# Side-chain chemistry at a nanobody interface with an NTF2 family protein

The site on this nuclear transport factor 2 (NTF2) family protein from Burkholderiales poses a mixed chemical problem. A helical stretch and neighbouring strands present aromatic and aliphatic side chains among acidic and polar ones, so a binder must cover nonpolar surface without burying polar groups unpaired.

Target sequence: MALYLIPMLFSSLLFSSNFALAQTAKAEDVSSIEGIMKAYYEVVSGPANTPRDIARDLSLHHPKAQIFPLMHDKNGKPELLVFSIKEFHEWGKPVYDAGFYENEVKRTVTSFGQTFHVWSTYETRTTPNDPVVGRGINNIQLYFDGQRFWILSETWDSERPNNPMPK

Starting nanobody (VHH): QVQLVESGGGLVQAGGSLRLSCAASGITFIIKAMGWYRQAPGKERELVAGIVARDGSTYYADSVKGRFTISRDNAKNTVYLQMNSLKPEDTAVYYCAAFSGDARIDAYWGQGTQVTVSS

In silico complex, binder last:
């Protein structure tokens, strides 16, 4: 029994180093919109200088999912960035190293068939007990494959002097 | 109006050094972190180095570890990037960013400064 497992494990170790060991999605994270949205905010939240759970974040997303940060230059001109999940975590590392918590305060869901669009209003803080330092709306596209939800894409815009939160 | 002004870019021979500076002015928010990003033609903008304002913790991309050093002058809202042992693959437009931490990852960008490393 153990001898047969050892050869199989060695054969698995001979597979390409490009074989990513993605975390299997937790059922509670992907079985409902409530679950995936809760996990979505949990995976980016945490104290300063603490690694985020990138494996869990990857498990929420379709393998081809992309993140589209909408940024603005000093003149207010928009610039759209395009990242994989891993690239997004690398790109945002200074923010996570400073401490970052994001929570949902309101959600609107529209859907047709197996596609879902989520408008999720968020607030951000440096620590859980600090005042809110940011607000905005995450625009999240979901897909249900018959077994689980998948995040396909996400973008957002934020409260700014010329972009107040909607009433 | 928030402005980030990069300086110190230019043309340098491989193995040479440059020091980039980024001065922030018109800031109406608390800067939580600053960083240097770069973009080569046809490539995505990538994080090169970051520094946390509160505790001075730093981050470096693997491609620049041991060659680049980020530092910050808290009194002047200025961040520096010392670039040593430069390679042709370091050729890019270098952007300074300042993060407030609102809007998930809200960054203000400079206009960029060109760094060109010749062989």
């Amino acid at each position: 029994m153990a001898l047969y497992l050892i050869p199989m494990l060695f054969s698995s170790l001979l597979f390409s180093s490009n074989f990513a060991l993605a975390q299997t999605a937790k059922a509670e994270d992907v079985s409902s919109i409530e679950g995936i949205m809760k996990a979505y905010y949990e995976v980016v939240s945490g104290p300063a200088n603490t690694p985020r759970d990138i494996a869990r974040d990857l498990s929420l997303h379709h393998p081809k999912a992309q993140i589209f940060p909408l940024m603005h230059d000093k003149n207010g001109k928009p610039e759209l960035l395009v990242f994989s999940i891993k690239e997004f975590h690398e790109w945002g590392k200074p923010v996570y190293d400073a401490g970052f918590y994001e929570n949902e305060v309101k959600r609107t869901v529209t859907s047709f068939g197996q596609t879902f669009h989520v408008w999720s209003t968020y607030e951000t803080r440096t620590t859980p007990n600090d005042p809110v330092v940011g607000r905005g709306i995450n625009n999240i596209q979901l897909y249900f494959d018959g077994q689980r939800f998948w995040i396909l894409s996400e973008t957002w815009d934020s409260e700014r002097p010329n972009n107040p939160m909607p009433k | 109006q928030v402005q980030l002004v990069e300086s110190g870019g230019g043309l340098v021979q491989a193995g040479g050094s440059l020091r980039l500076s980024c001065a922030a002015s018109g800031i109406t928010f608390i800067i939580k972190a600053m960083g240097w990003y770069r973009q080569a033609p046809g490539k995505e903008r990538e994080l090169v180095a970051g520094i946390v304002a509160r505790d001075g913790s730093t981050y470096y991309a693997d491609s620049v570890k041991g060659r680049f050093t980020i530092s910050r002058d808290n009194a002047k809202n200025t961040v520096y990037l010392q670039m040593n042992s430069l390679k042709p693959e370091d050729t890019a437009v270098y952007y300074c960013a300042a993060f407030s931490g609102d809007a998930r990852i809200d960054a203000y960008w400079g206009q960029g400064t060109q760094v060109t490393v010749s062989s």

Every structure and reported effect rests on computational prediction, not measurement.

Initially, the binder's framework residues Tyr37, Leu47 and Trp109 and its three loops, CDR1 to CDR3, meet the helical stretch around target Trp91 and Pro94. CDR3 also reaches strand residues Tyr122 and Trp156 of the target. Each variant is made from, and compared with, the best design so far, called the parent.

## CDR2 and the aromatic patch beneath CDR3

The CDR2 edit D55E gives a poorer predicted binder and is dropped. Binder Asp55 hydrogen-bonds to target Asn49. Glutamate keeps the charge but may overshoot that partner, although the variant cannot be placed reliably enough to tell.

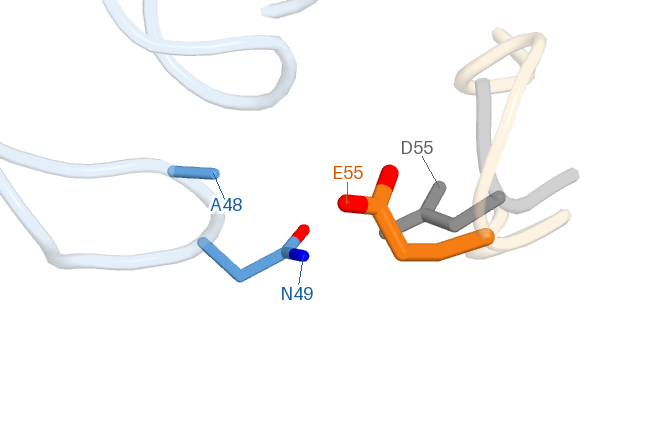
D55E near target Ala48 and Asn49, with the old side chain gray, the new one orange and target residues blue. Here and below, any dashes link polar atoms that lie close in one sampled model; the discussion ignores those that don't recur across predictions.

With Y59G, A103I and R104K together, the modelled interaction gets much stronger, and this variant becomes the parent. In CDR2, Gly59 gives up tyrosine's contacts with target Glu90 and Lys93, while in CDR3, Ile103 finds no consistent partner. Binder Lys104 keeps arginine's salt bridge to target Glu102 and its packing against Tyr122 and Trp156, but exchanges contacts with Tyr40 and Glu154 for a hydrogen bond to Asn138. Lysine plausibly suits this patch by laying its hydrocarbon chain along the rings and its charge beside the acid. The binder also shifts, separating its Arg45 from target Glu79, and no single edit can be credited.

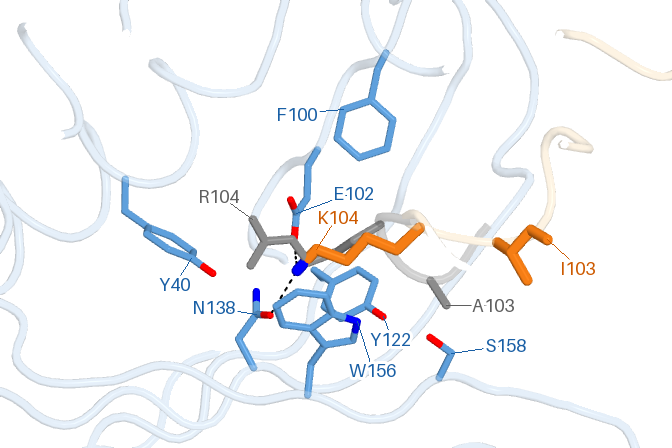
R104K and A103I among target Tyr40, Glu102, Tyr122, Asn138 and Trp156.

V52P leaves predicted binding about the same and is not kept. Binder Val52 rests against target Asp97 and Ala98, which proline only grazes. As the pose moves, binder Asp55 loses target Asn49 while binder Asp102 gains a hydrogen bond to target Thr124, among other changes that may cancel out.

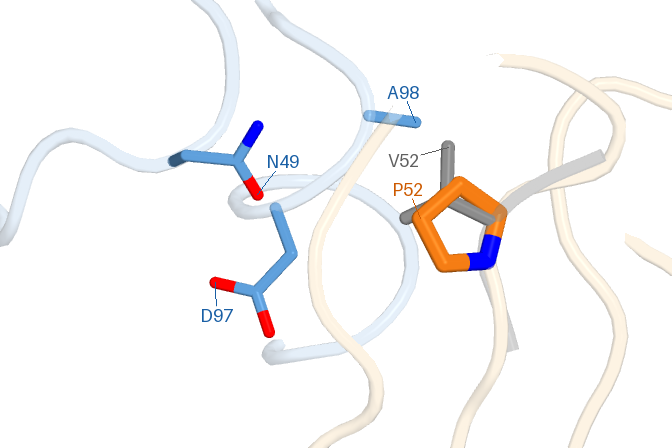
V52P beside target Asn49, Asp97 and Ala98.

## The helical face and the strand at target Met71

Combining K32W, G50T and F99V is predicted to destabilize the complex, so the parent stays. In CDR1, Trp32 still touches target Thr126 but lacks lysine's packing with Ala98 and hydrogen bond to the Gly99 backbone. Binder Thr50 makes no lasting contact, and Val99, like the phenylalanine it replaces, meets target Pro94 and Val95. Binder Tyr37 moves from target Trp91 to Pro94 and Asp97, suggesting a less favorable seating that cannot be traced to one edit.

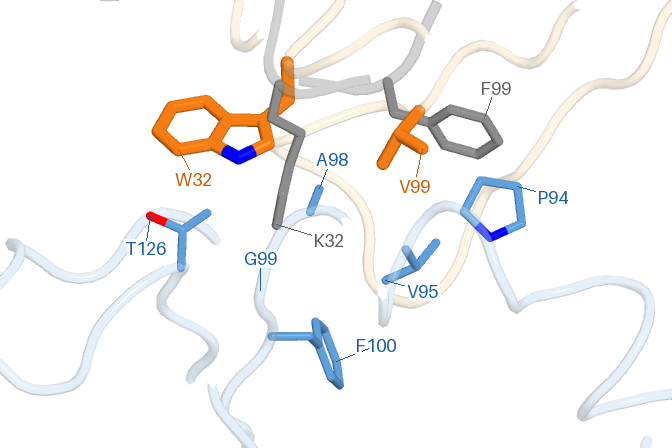
K32W and F99V with target Pro94, Val95, Ala98, Gly99 and Thr126.

The CDR3 variant D106S is predicted to bind far more weakly. Binder Asp106 lies against target Met71, whereas serine merely brushes Leu70, Met71 and Ser158 in a shifted pose. Lost packing, lost charge or both could be responsible.

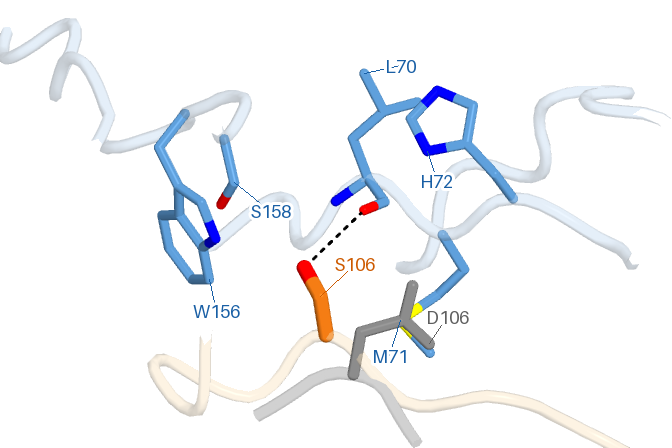
D106S near target Leu70, Met71 and Ser158.

V52I yields a much poorer predicted binder. Isoleucine retains valine's contacts with target Asp97 and Ala98, but the binder moves, its Asp55 losing target Asn49 and its Lys32 losing target Ala98 and Gly99. The extra carbon may crowd the helix, since proline causes the same losses without the penalty.

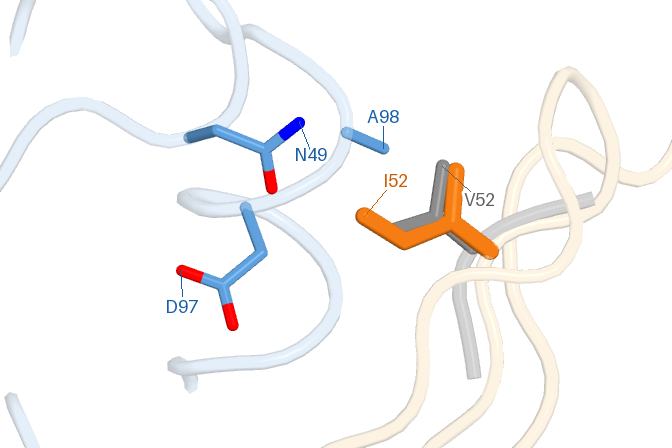
V52I beside target Asn49, Asp97 and Ala98.

The modelled interaction gets weaker with D106L. Leucine contacts target Met71 as aspartate does, so a hydrophobic match to methionine seems insufficient to replace the carboxylate.

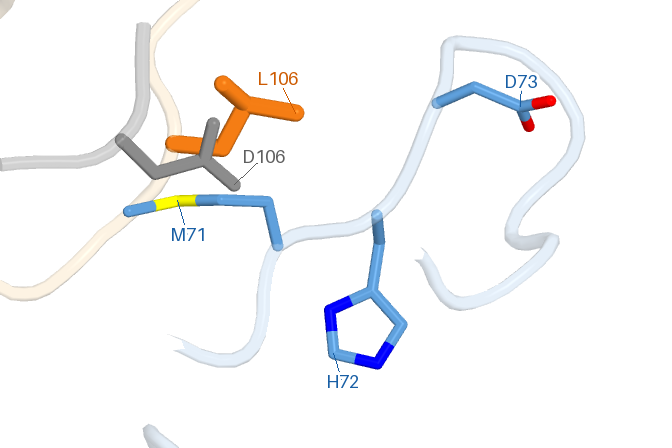
D106L alongside target Met71, His72 and Asp73.

K32R makes essentially no difference to predicted binding, and the parent is retained. Arginine forgoes lysine's contacts with target Ala98 and Gly99 but adds a hydrogen bond to Thr126, apparently an even trade between long, basic side chains.

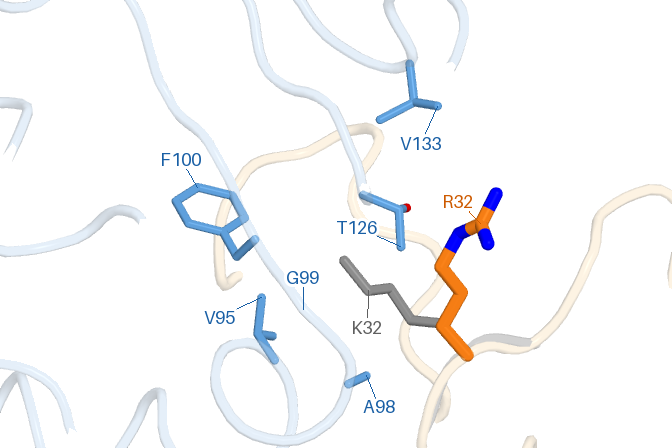
K32R with target Ala98, Gly99 and Thr126.

Together, D55V, F99L and D102K are predicted to destabilize the complex severely. In the parent, Asp55 bonds to target Asn49, Phe99 covers target Pro94 and Val95, and Asp102 skims target Val133 and Gly134. The edits remove a hydrogen-bond acceptor, remove a ring and reverse a charge, but without a dependable pose the cause remains open.

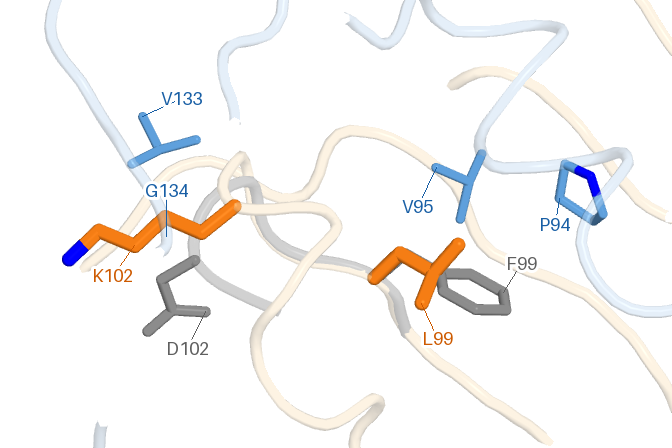
D102K and F99L, laid onto the parent's pose, near target Pro94, Val95, Val133 and Gly134.

D106Y is a far poorer predicted binder. Tyrosine reaches beyond target Met71 to Pro69, Trp91 and Trp156, while binder Lys32 loses target Ala98 and Gly99. Broader packing is therefore no guarantee of improvement. Serine, leucine and tyrosine all remove a negative charge, which suggests that it matters, although binder Asp106 shows no salt bridge to the target.

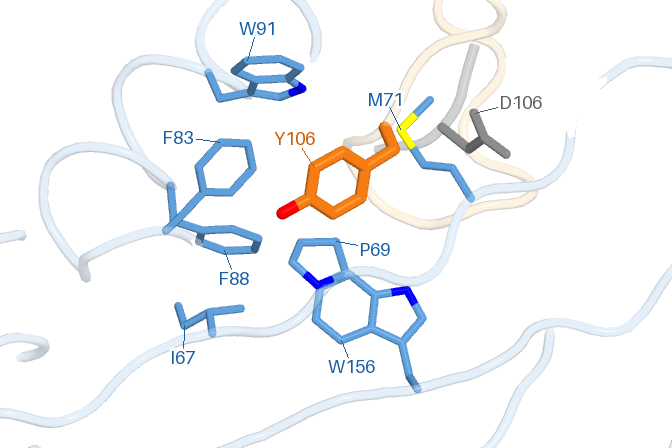
D106Y among target Pro69, Met71, Trp91 and Trp156.

## The CDR2 edge and the middle of CDR3

R54Y makes the modelled interaction much weaker and is discarded. Binder Arg54 has no persistent target partner, and the variant's placement is uncertain, so contacts do not explain the loss. An indirect role in loop shape or charge is possible.

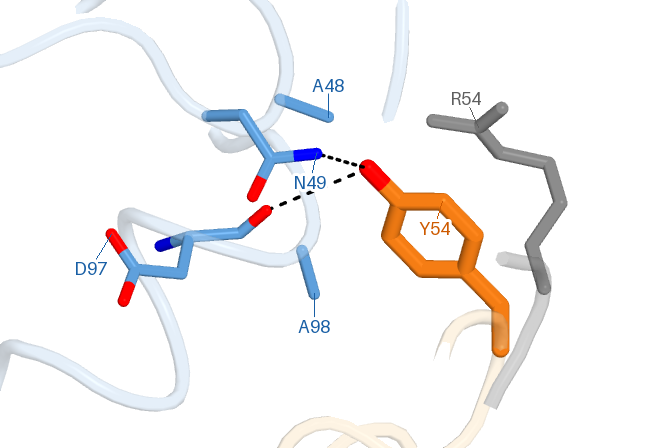
R54Y with target Ala48, Asn49, Asp97 and Ala98.

The I105R variant is predicted to bind more tightly and becomes the parent. Binder Ile105 sits among target Pro69, Met71, Phe88, Trp91 and Gly92, whereas arginine, in a shifted pose, hydrogen-bonds to the target's Glu159 backbone. Binder Ile103 now meets target Phe88, and binder Asp102 engages target Thr124, while binder Lys32 releases target Ala98 and Gly99. One isoleucine thus appears to take over nonpolar packing from the other. V52I produces the same secondary gains, however, so they alone cannot explain the improvement.

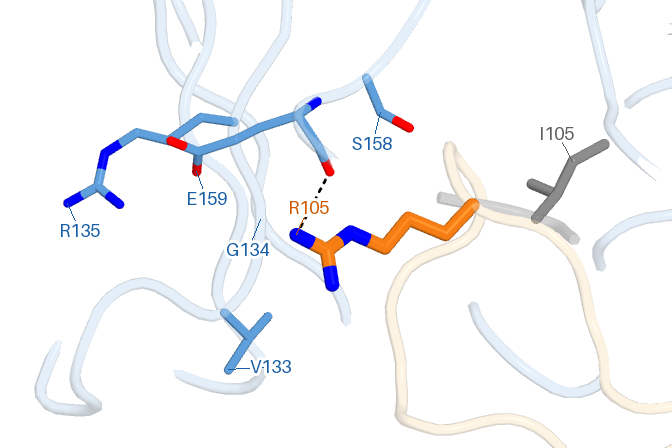
I105R near target Val133, Ser158 and Glu159, with the earlier binder laid onto the variant's pose.

With D102E, the nanobody is predicted to bind much more weakly. Glutamate preserves aspartate's hydrogen bond to target Thr124 but not its packing there, and a new bond from binder Lys104 to target Tyr40 does not compensate. Because charge is unchanged, length is the likely problem.

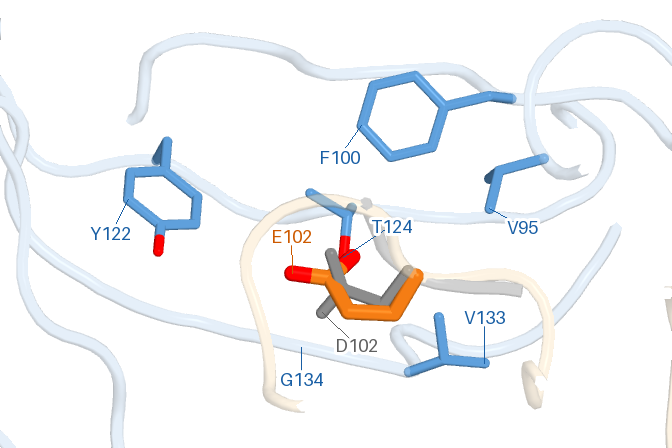
D102E beside target Tyr122, Thr124 and Val133.

## The flanks of CDR3 and the CDR1 contact

F99W is predicted to stabilize the complex and is carried into the parent. Phenylalanine contacts target Pro94 and Val95, whereas tryptophan contacts Trp91 and Val95. The larger ring may pack more favorably against an aromatic neighbour, outweighing a lost contact between binder Asp106 and target His72.

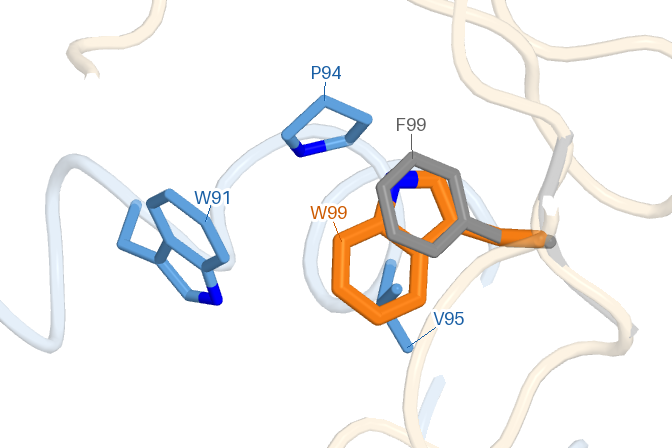
F99W against target Trp91, Pro94 and Val95.

On this parent, K32R again leaves the modelled interaction about as strong and is not adopted. Lysine's hydrogen bond to target Thr126 gives way to packing on the same residue, so that particular bond seems dispensable.

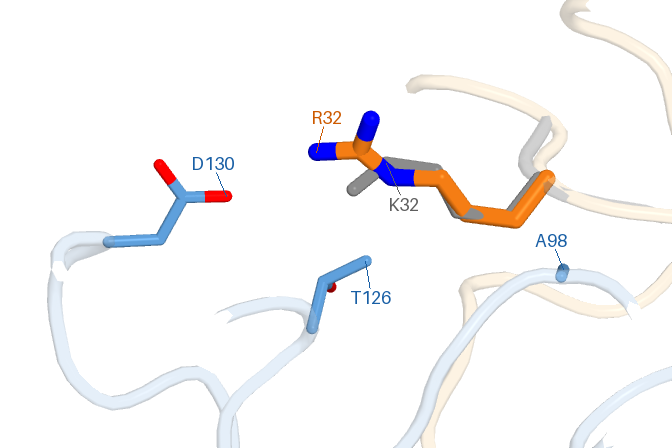
K32R near target Ala98, Thr126 and Asp130.

G101D, R105T and D106S together give a much poorer predicted binder. Binder Asp101 presses on target Val133, which glycine only approaches. Binder Arg105, which in this parent bonds to the target's Val133 backbone and lies against Ser158, becomes a threonine with only glancing contacts. Binder Ser106 trades packing on target Met71 for a bond to the His72 backbone. D106S is costly alone in an earlier parent and may contribute, but the effects cannot be separated here.

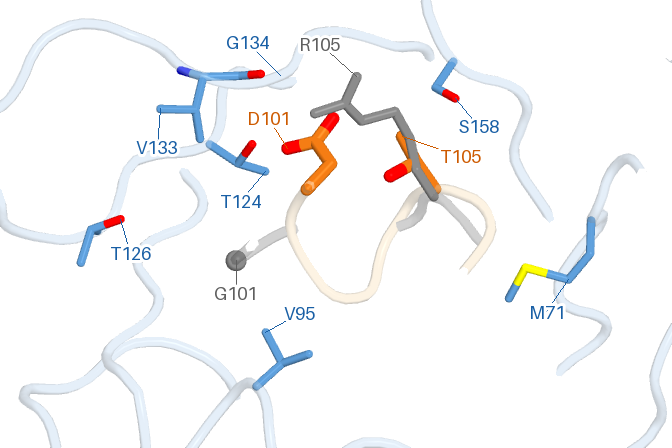
R105T and G101D with target Met71, Thr124, Val133 and Ser158.

## The interface as a whole

The best design carries Y59G, F99W, A103I, R104K and I105R. It is a far better predicted binder than the starting nanobody, and its interface is modelled with confidence.

Final sequence: QVQLVESGGGLVQAGGSLRLSCAASGITFIIKAMGWYRQAPGKERELVAGIVARDGSTGYADSVKGRFTISRDNAKNTVYLQMNSLKPEDTAVYYCAAWSGDIKRDAYWGQGTQVTVSS

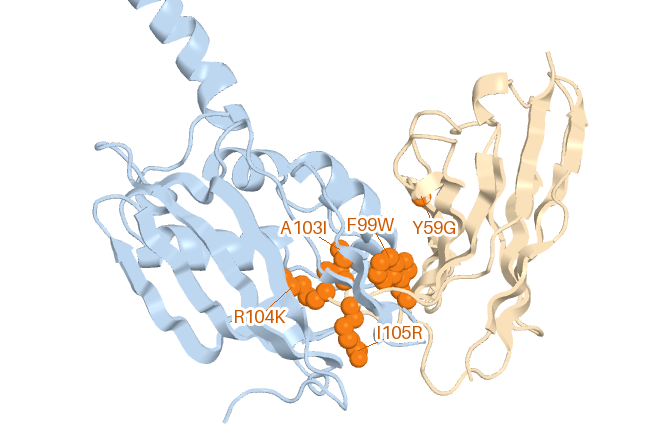
The final complex, with the target pale blue, the binder pale orange and side chains that differ from the start as orange spheres.

On the helical face, the predictions favor aromatic and aliphatic cover. Tryptophan is preferred to phenylalanine at binder position 99, joining framework Tyr37, Arg45 and Trp109 around target Trp91. Binder Ile103 nestles among target Phe88, Val95, Tyr96 and Phe100, and binder Lys104 pairs with target Glu102 beside Tyr122 and Trp156, though neither edit is tested alone.

Toward the strands, they favor polar side chains of the proper reach: a short Asp102 at target Thr124, a long Arg105 bonding to target backbone, and Asp106 beside target Met71. At the periphery, binder position 32 accepts lysine or arginine, and position 52 accepts valine or proline. The predictions argue against lengthening the binder's Asp55 or Asp102, placing isoleucine at 52 or tyrosine at 54, and replacing Asp106 with a neutral side chain, even one that touches more of the target.